# Designing a minibinder for the galactitol-specific phosphotransferase enzyme IIB component

This site on the galactitol-specific phosphotransferase enzyme IIB component mixes greasy side chains with polar and charged groups across helices and loops. A binder has to cover the nonpolar surface while compensating any polar atoms it cuts off from water.

The target sequence is: MNKKIIFACTSGIATSAVATEKVVQYCKSQGINVDPIQSNIGTIGKQDGMADLIIVTSAVKTELTTPVLNGLPLLTGFGEEELLEKIVAILKK

The starting design, a helical minibinder of 90 residues, is: SIWALYIRHYEENPGQQDRIMELVLKNMALPVKLLQEARGDKKLWKKRQRDHRKAKRKLEKKVRKDKGLDPMMKNVAFAILDNMQKTLFN

In silico complex, binder last:
């Protein structure tokens, strides 16, 4: 039941740590264990197919087969619940 | 919702989004690191929370005067800082 999520932020660990903790804890409450992988926007193209989901905080310029979601709601807190529900829905497939 | 408009505006302005993330990193990375390292030490934790609040207020003042961010992007920055504090202080 372990799922892998790549967290790709352009600005580094401070913003990524906030998003990572929220997702991991929410998924765990829904019965999903998440293995978070820290990355950056410039390298996620090489990581396509290596994770179940990619969460970004900036525009993605490369076409990817892995689902990609905008993580801004996790950073601001607005629309966060809606995004967390979508994350779980993707991971349960 | 109103946040759909903010998300779209954020995505349409990569220069401003980079600027927000740079400002947050430059001004908040150390306070965040020190706060996380203080977890489990009750007195140090409270001190680091105060330090974090001070750094946040200082950055908010910088954001208000920032000429590279439009009003919507300033509000995004404020929301990020508010939520960061809420999340990390738990």
């Amino acid at each position: 039941m372990n799922k892998k999520i790549i967290f790709a932020c352009t600005s580094g660990i401070a913003t990524s740590a906030v998003a990572t903790e929220k997702v991991v804890q929410y998924c765990k409450s829904q019965g999903i264990n998440v293995d978070p992988i820290q990355s950056n926007i410039g390298t996620i193209g090489k990581q396509d197919g290596m994770a179940d989901l990619i969460i970004v905080t900036s525009a993605v310029k490369t076409e990817l087969t892995t689902p990609v979601l905008n993580g801004l709601p996790l950073l601001t807190g607005f629309g966060e619940e809606e995004l967390l529900e979508k994350i779980v829905a993707i991971l349960k497939k | 919702s109103i946040w759909a408009l903010y998300i779209r505006h954020y995505e349409e302005n990569p220069g401003q989004q980079d600027r927000i993330m740079e400002l947050v990193l430059k001004n908040m990375a150390l306070p965040v690191k020190l706060l996380q390292e203080a977890r489990g030490d009750k007195k140090l934790w409270k001190k680091r929370q105060r330090d974090h609040r001070k750094a946040k207020r200082k950055l908010e003042k910088k954001v208000r005067k920032d000429k590279g961010l439009d009003p919507m992007m300033k509000n995004v920055a404020f929301a990020i800082l508010d939520n960061m504090q809420k999340t990390l202080f738990n």

All structures here are computed rather than measured, as is every verdict on whether a mutation strengthens, weakens or maintains binding. Each step alters the running best, initially the starting design, and its mutations carry forward only if predicted binding improves.

Step 1. Problem: What happens when the binder has tyrosine in place of both Trp3 and Glu11? Solution: Predicted binding is about the same. Tyr3 rests on target Phe78, as the tryptophan does. Tyr11 keeps the hydrogen bond to target Asn70, adds bonds to the backbone of Val56 and Gly71, and lies against Val56, Thr57 and Ser58. The extra contacts bring the pair no net gain.

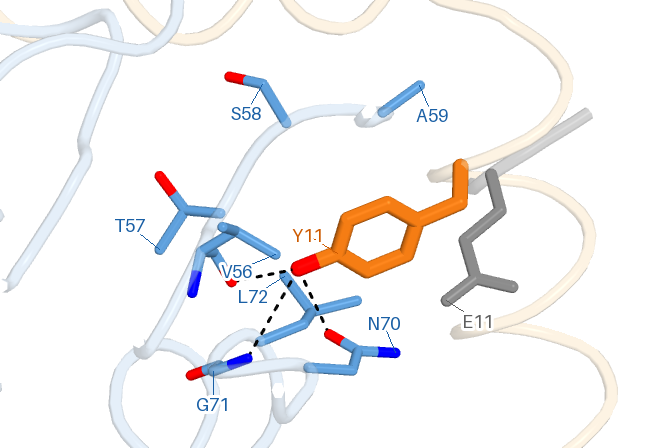
Tyrosine (orange) in place of binder Glu11 (gray), with target residues in blue, including Val56, Asn70 and Gly71. In every panel, a dashed line is a polar contact in that particular model; the discussion ignores those that don't recur across predictions.

Step 2. Problem: How does the binder fare with glutamine in place of Asn83? Solution: Predicted binding is weaker. Asn83, on helix 4, hydrogen-bonds to target Lys22 and the backbone of Leu74 and Leu75. Glutamine carries the same amide on a longer arm and may overshoot those partners, but the variant cannot be placed reliably, so its contacts are unknown.

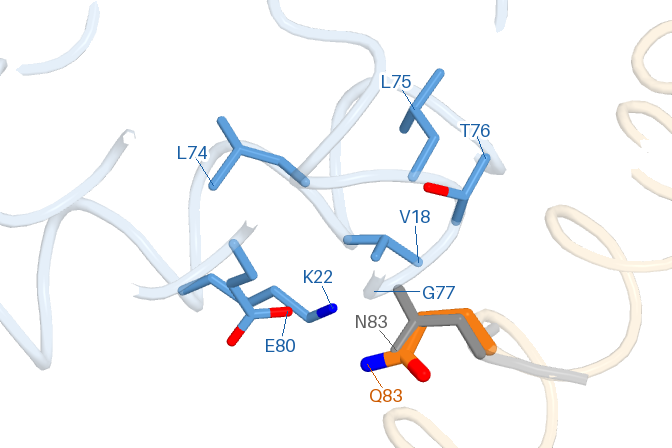
Glutamine in place of binder Asn83, with target Lys22, Leu74 and Leu75.

Step 3. Problem: What does histidine in place of Ala79 do on the same binder helix? Solution: It weakens predicted binding. The small alanine sits against target Thr76 and Phe78. A polar ring may suit that spot poorly, although the modelled complex is too uncertain to show how.

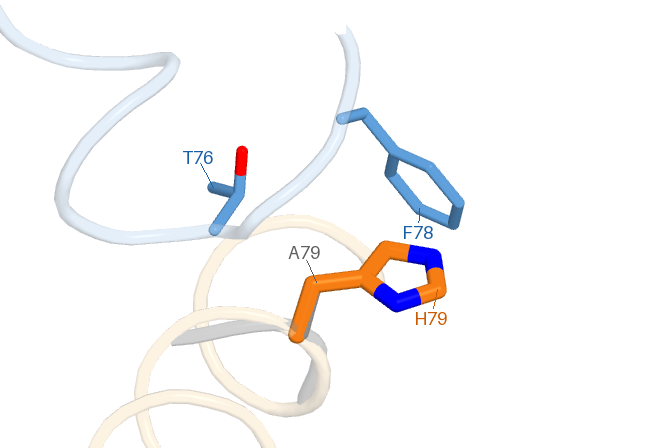
Histidine in place of binder Ala79, with target Thr76 and Phe78.

Step 4. Problem: What follows from threonine in place of Asp18, on binder helix 2? Solution: Predicted binding holds level. Neither residue keeps up a contact with the target. Elsewhere, binder Met84 comes to rest on target Ala14, but the starting design remains the running best.

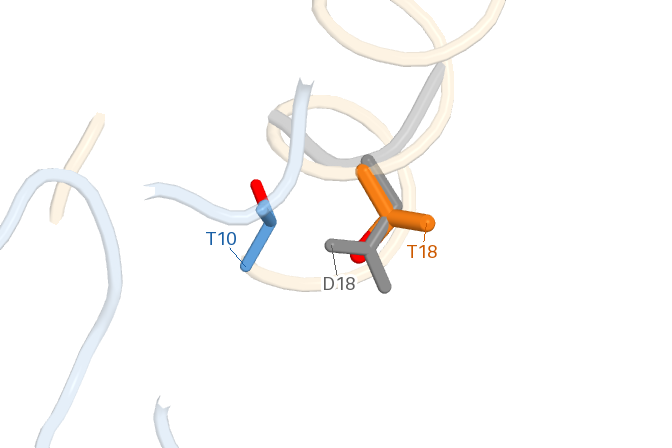
Threonine in place of binder Asp18, with target Thr10.

Step 5. Problem: How does the binder respond to aspartate in place of Trp3 and glutamate in place of Leu25? Solution: Predicted binding is far stronger, and both mutations carry forward. Asp3, on helix 1, still meets target Phe78. On helix 2, where Leu25 simply leans on target Ser11, Glu25 lies against Gly12 and Ala14 and hydrogen-bonds to the backbone of Ile13 and Ala14. Binder Met84 also gains contact with target Ala14. Ile13 and Ala14 begin a target helix, where free backbone NH groups typically welcome a negative charge. That plausibly explains the gain, though this step cannot separate the mutations.

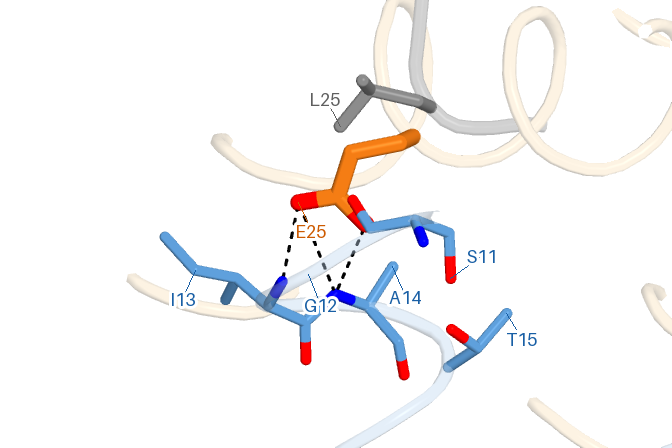
Glutamate in place of binder Leu25, with target Ser11 through Thr15.

Step 6. Problem: What is the effect of tryptophan in place of binder Asn83? Solution: The variant is predicted to bind more weakly. The ring spreads over target Lys22, Leu75, Thr76, Gly77 and Glu80 and keeps the backbone hydrogen bond to Leu74, but the bonds to Lys22 and Leu75 disappear. Broader coverage seems a poor trade for asparagine's polar fit.

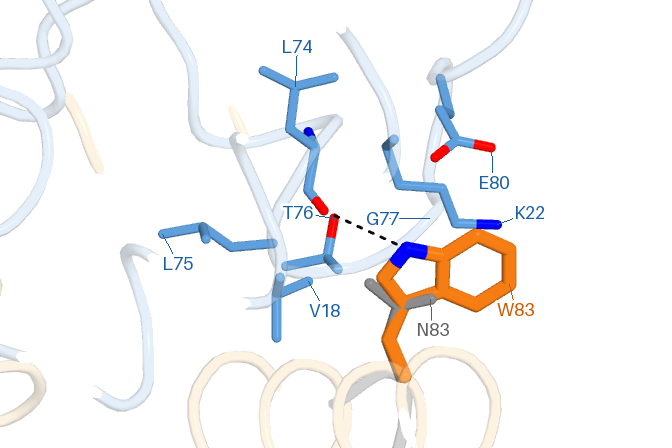
Tryptophan in place of binder Asn83, with target Lys22, Leu74, Leu75 and Glu80.

Step 7. Problem: What if the binder takes leucine in place of Ala79 and phenylalanine in place of Asn83? Solution: Predicted binding becomes far weaker. Leu79 keeps alanine's neighbours, target Thr76 and Phe78. Phe83 touches target Val18, Lys22 and Leu74 through Gly77, but its ring cannot make asparagine's hydrogen bonds. Their loss is a likely cause, and added bulk at binder position 79 may contribute.

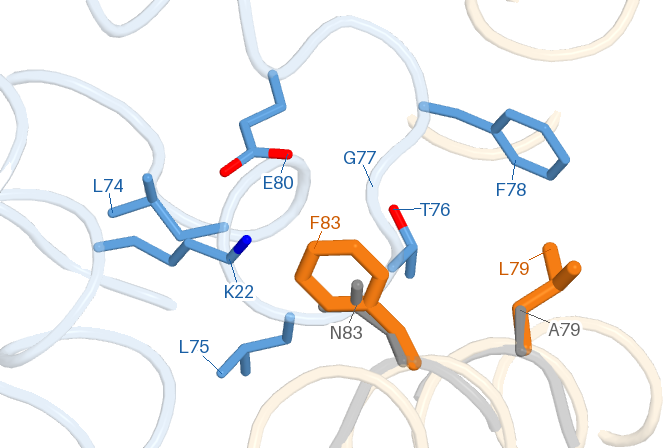
Leucine in place of binder Ala79 and phenylalanine in place of Asn83, with target Lys22, Leu75, Thr76 and Phe78.

Step 8. Problem: How does isoleucine in place of Thr87 play out on binder helix 4? Solution: Weaker predicted binding results. Threonine nestles against target Val18, Glu21 and Lys22, whereas isoleucine retains only Lys22. A small polar side chain probably fits this partly charged surface better than a larger hydrocarbon.

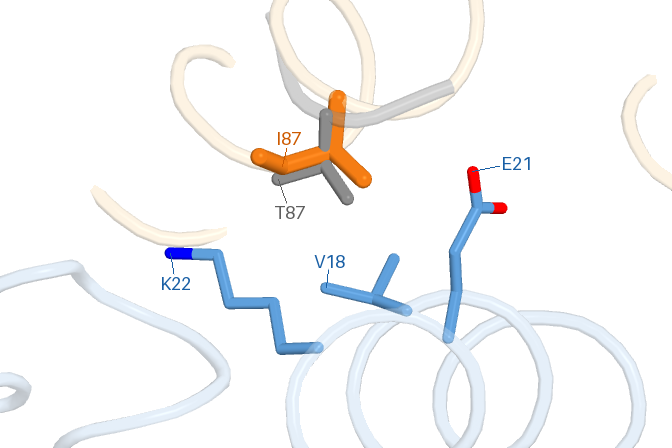
Isoleucine in place of binder Thr87, with target Val18, Glu21 and Lys22.

Step 9. Problem: What comes of leucine in place of Met21, on binder helix 2? Solution: Predicted binding is stronger, and Leu21 joins the running best. Methionine rests on target Leu75, while leucine only grazes Thr10, Ser11, Thr15, Thr57 and Leu75. These contacts do not explain the gain, though a less flexible nonpolar side chain may cost less to hold in position.

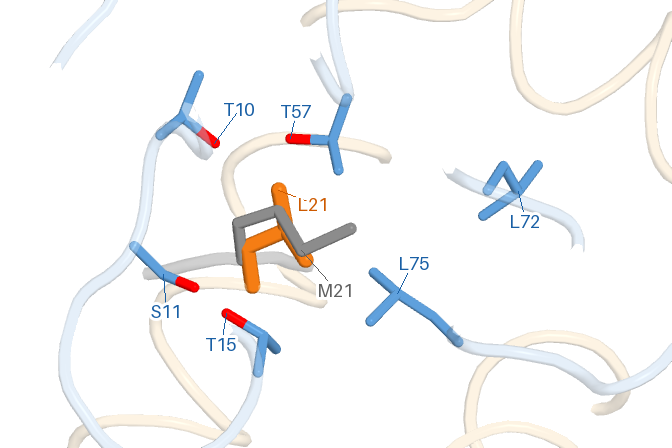
Leucine in place of binder Met21, with target Ser11, Thr15, Thr57 and Leu75.

Step 10. Problem: Where do phenylalanine in place of Asp3 and threonine in place of Glu25 leave the binder? Solution: Its predicted binding is far weaker. Phe3 extends beyond target Phe78 to Pro73 and Gly79. Thr25 bonds to the backbone of target Ser11, giving up glutamate's bonds to Gly12, Ile13 and Ala14. Binder Leu21 gains contact with target Ser11, and binder Leu88 leaves target Ala17. Losing the carboxylate at the start of the target helix is the likelier cause, but neither mutation is tested alone.

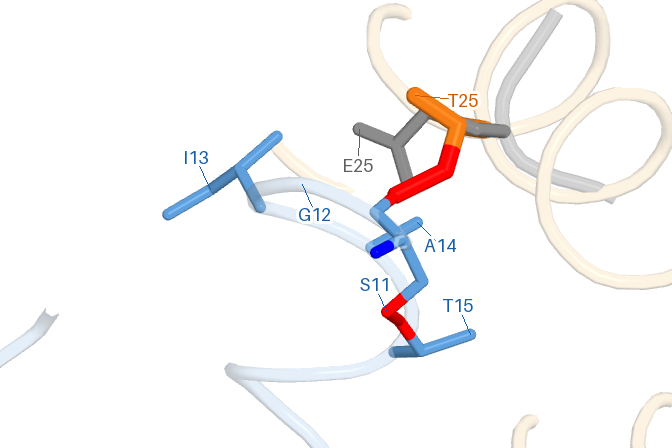
Threonine in place of binder Glu25, with target Ser11 through Thr15.

Step 11. Problem: What does leucine in place of Met28 do on binder helix 2? Solution: It makes predicted binding weaker. Both side chains merely brush target Ala14, and binder Glu25 even gains a hydrogen bond to the backbone of target Thr15. The contacts leave this result unexplained.

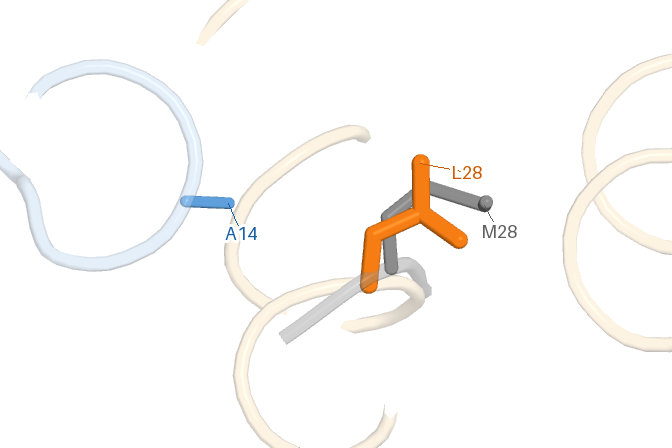
Leucine in place of binder Met28, with target Ala14.

Step 12. Problem: What happens with isoleucine in place of Tyr10, on binder helix 1? Solution: Binding is predicted to be stronger, so Ile10 is kept. Either residue sits against target Leu72, and the differences lie elsewhere. Binder Gln17 now reaches that leucine too, and binder Glu25 adds a backbone bond to target Thr15, while binder Asn83 loses its packing against target Leu75 and Thr76. The smaller side chain may let the binder settle slightly differently.

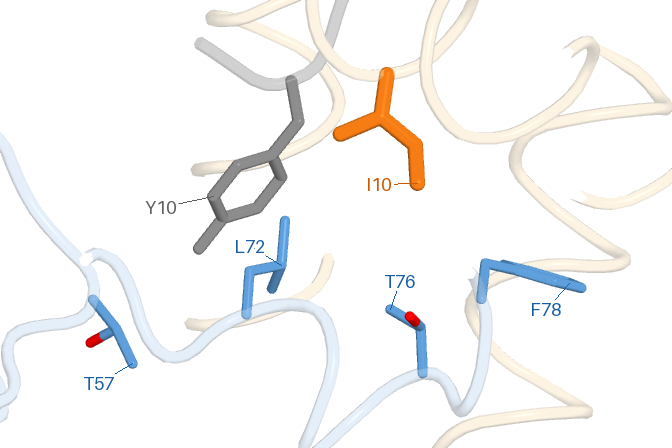
Isoleucine in place of binder Tyr10, with target Thr57, Leu72, Thr76 and Phe78.

Step 13. Problem: How does glutamate in place of Asp51 affect the binder? Solution: Predicted binding is essentially unchanged. Neither acid engages the target steadily from this position on helix 3, and the charge is preserved, so the interface presumably feels little difference.

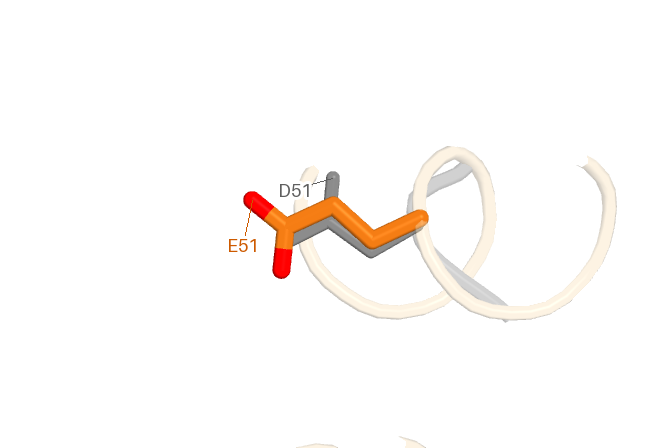
Glutamate in place of binder Asp51, with no target residue near enough to draw.

Step 14. Problem: What if the binder carries glutamate in place of Leu21 and alanine in place of Val32? Solution: The pair gives far weaker predicted binding. Leu21 skims target Thr15, Thr57, Leu72 and Leu75, whereas the glutamate skims Thr10, Thr57 and Ser58. Ala32 keeps valine's contact with target Ala14. Binder Glu25 loses both its bond and its packing with target Ile13, and binder Leu88 parts from target Ala17. A second acid near Glu25 may disturb its seating, though the smaller residue at binder position 32 could also matter.

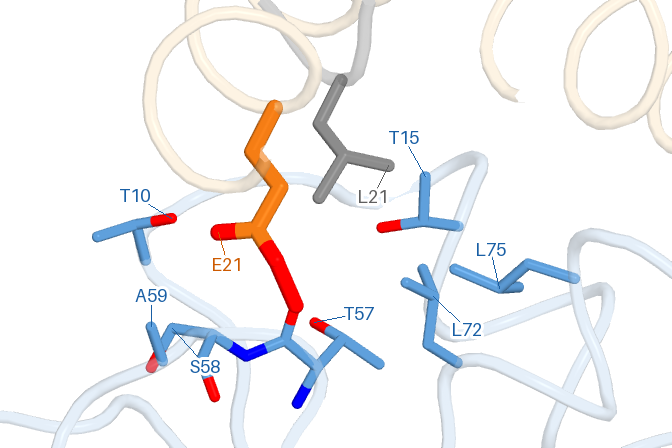
Glutamate in place of binder Leu21, with target Thr10, Thr57, Ser58 and Leu75.

Step 15. Problem: What is the result of leucine in place of Tyr6, on binder helix 1? Solution: Predicted binding stays much the same. Leucine takes over tyrosine's contact with target Phe78, although binder Gln17 slips off target Leu72. An aromatic ring appears to be optional here.

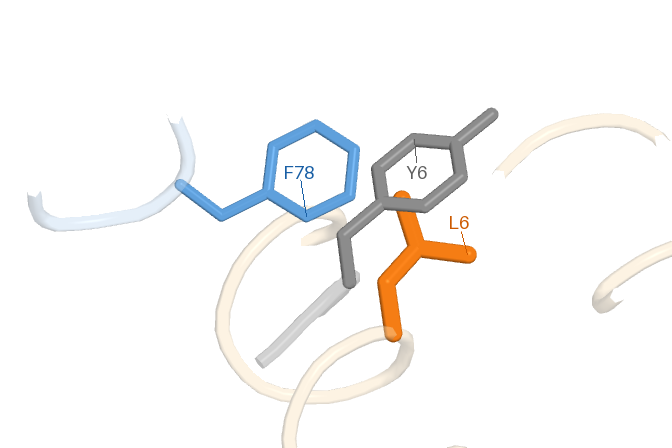
Leucine in place of binder Tyr6, with target Phe78.

Step 16. Problem: How does phenylalanine in place of binder Tyr6 compare? Solution: It roughly matches the running best in predicted binding, so Tyr6 stays. Both rings lie against target Phe78, which suggests that the hydroxyl adds little.

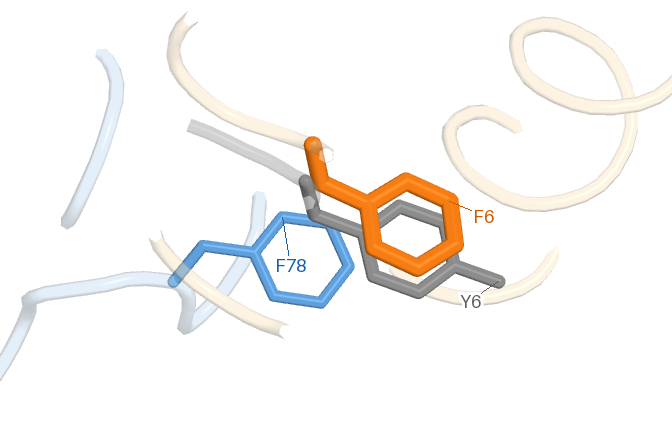
Phenylalanine in place of binder Tyr6, with target Phe78.

Step 17. Problem: What do tyrosine in place of Glu25 and leucine in place of Ile80 do to the binder? Solution: They leave predicted binding far weaker. Tyr25 only rests on target Ser11, without glutamate's hydrogen bonds to the backbone of Ile13, Ala14 and Thr15. On helix 4, Leu80 keeps target Leu75 but loses Thr76. The result again points to a need for an acid at binder position 25, although Leu80 may share the blame.

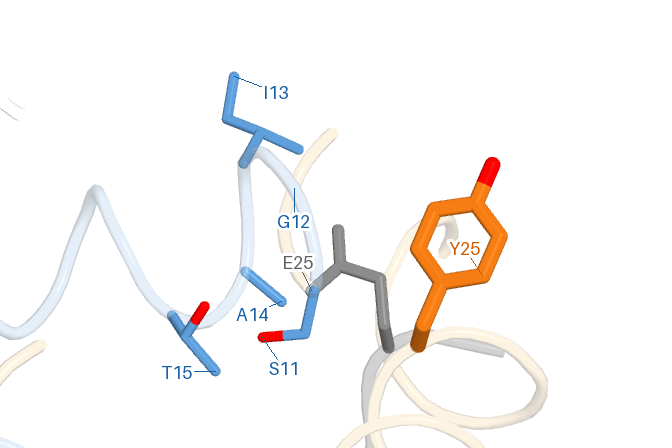
Tyrosine in place of binder Glu25, with target Ser11 through Thr15.

Step 18. Problem: What about aspartate in place of binder Glu25? Solution: Predicted binding is comparable, and Glu25 stays. The shorter acid gives up the bond to target Ile13, keeps those to the backbone of Ala14 and Thr15, and adds bonds to the side chains of Ser11 and Thr15. The carboxylate seems to matter more than the length of its arm.

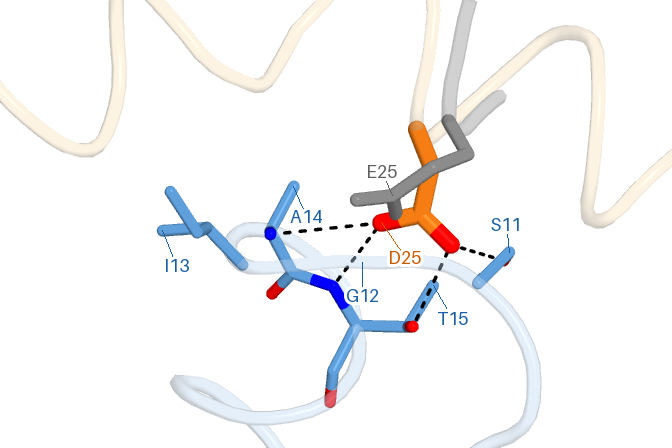
Aspartate in place of binder Glu25, with target Ser11 through Thr15.

Step 19. Problem: How does the binder fare with valine in place of Gln36? Solution: Predicted binding hardly moves. Gln36, on helix 2, makes only glancing contact with target Ala17, and valine has no lasting contact, so there is probably little at stake here.

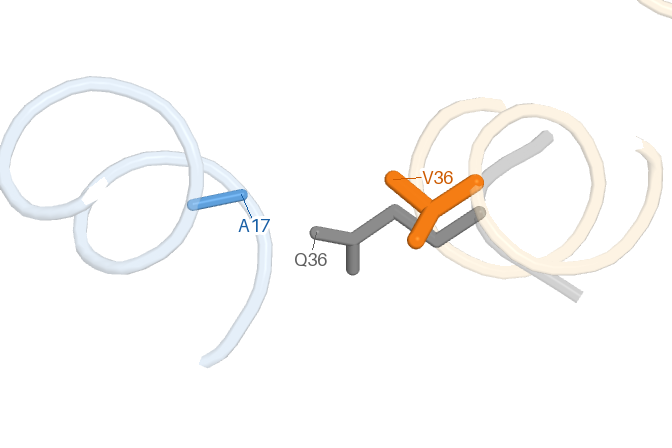
Valine in place of binder Gln36, with target Ala17.

The best design overall comes from step 12, with far stronger predicted binding than the start and a confidently modelled interface. It has aspartate in place of Trp3, isoleucine in place of Tyr10, leucine in place of Met21 and glutamate in place of Leu25.

Its sequence is: SIDALYIRHIEENPGQQDRILELVEKNMALPVKLLQEARGDKKLWKKRQRDHRKAKRKLEKKVRKDKGLDPMMKNVAFAILDNMQKTLFN

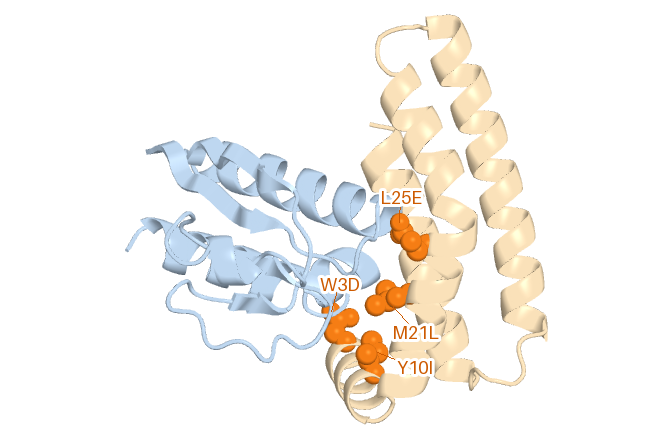
The final complex, with the target pale blue, the binder pale orange and the side chains that differ from the start as orange spheres.

The predictions favor a binder with two polar anchors. One is an acid at binder position 25, either glutamate or aspartate, facing the backbone where the target helix begins at Ile13, Ala14 and Thr15. The other is asparagine at binder position 83, bonding to target Lys22 and the backbone of Leu74 and Leu75, where even glutamine falls short.

Around these anchors, the models favor compact packing. Binder Asp3, Tyr6, Ile7 and Ala79 surround target Phe78, with leucine or phenylalanine serving about equally at position 6. Isoleucine is preferred to tyrosine at binder position 10, against target Leu72, and leucine to methionine at binder position 21. Binder Ile80 covers target Leu75 and Thr76, while binder Val32, Met84, Thr87 and Leu88 line the target helix from Ala14 to Lys22.

On the binder, the predictions argue against larger residues at position 83, histidine at 79, isoleucine at 87 and leucine at 28. Neutral residues at 25 and an acid at 21 also look unfavorable, though that evidence comes from paired mutations. At the anchors, matching the target's hydrogen-bonding groups appears to count for more than covering extra surface.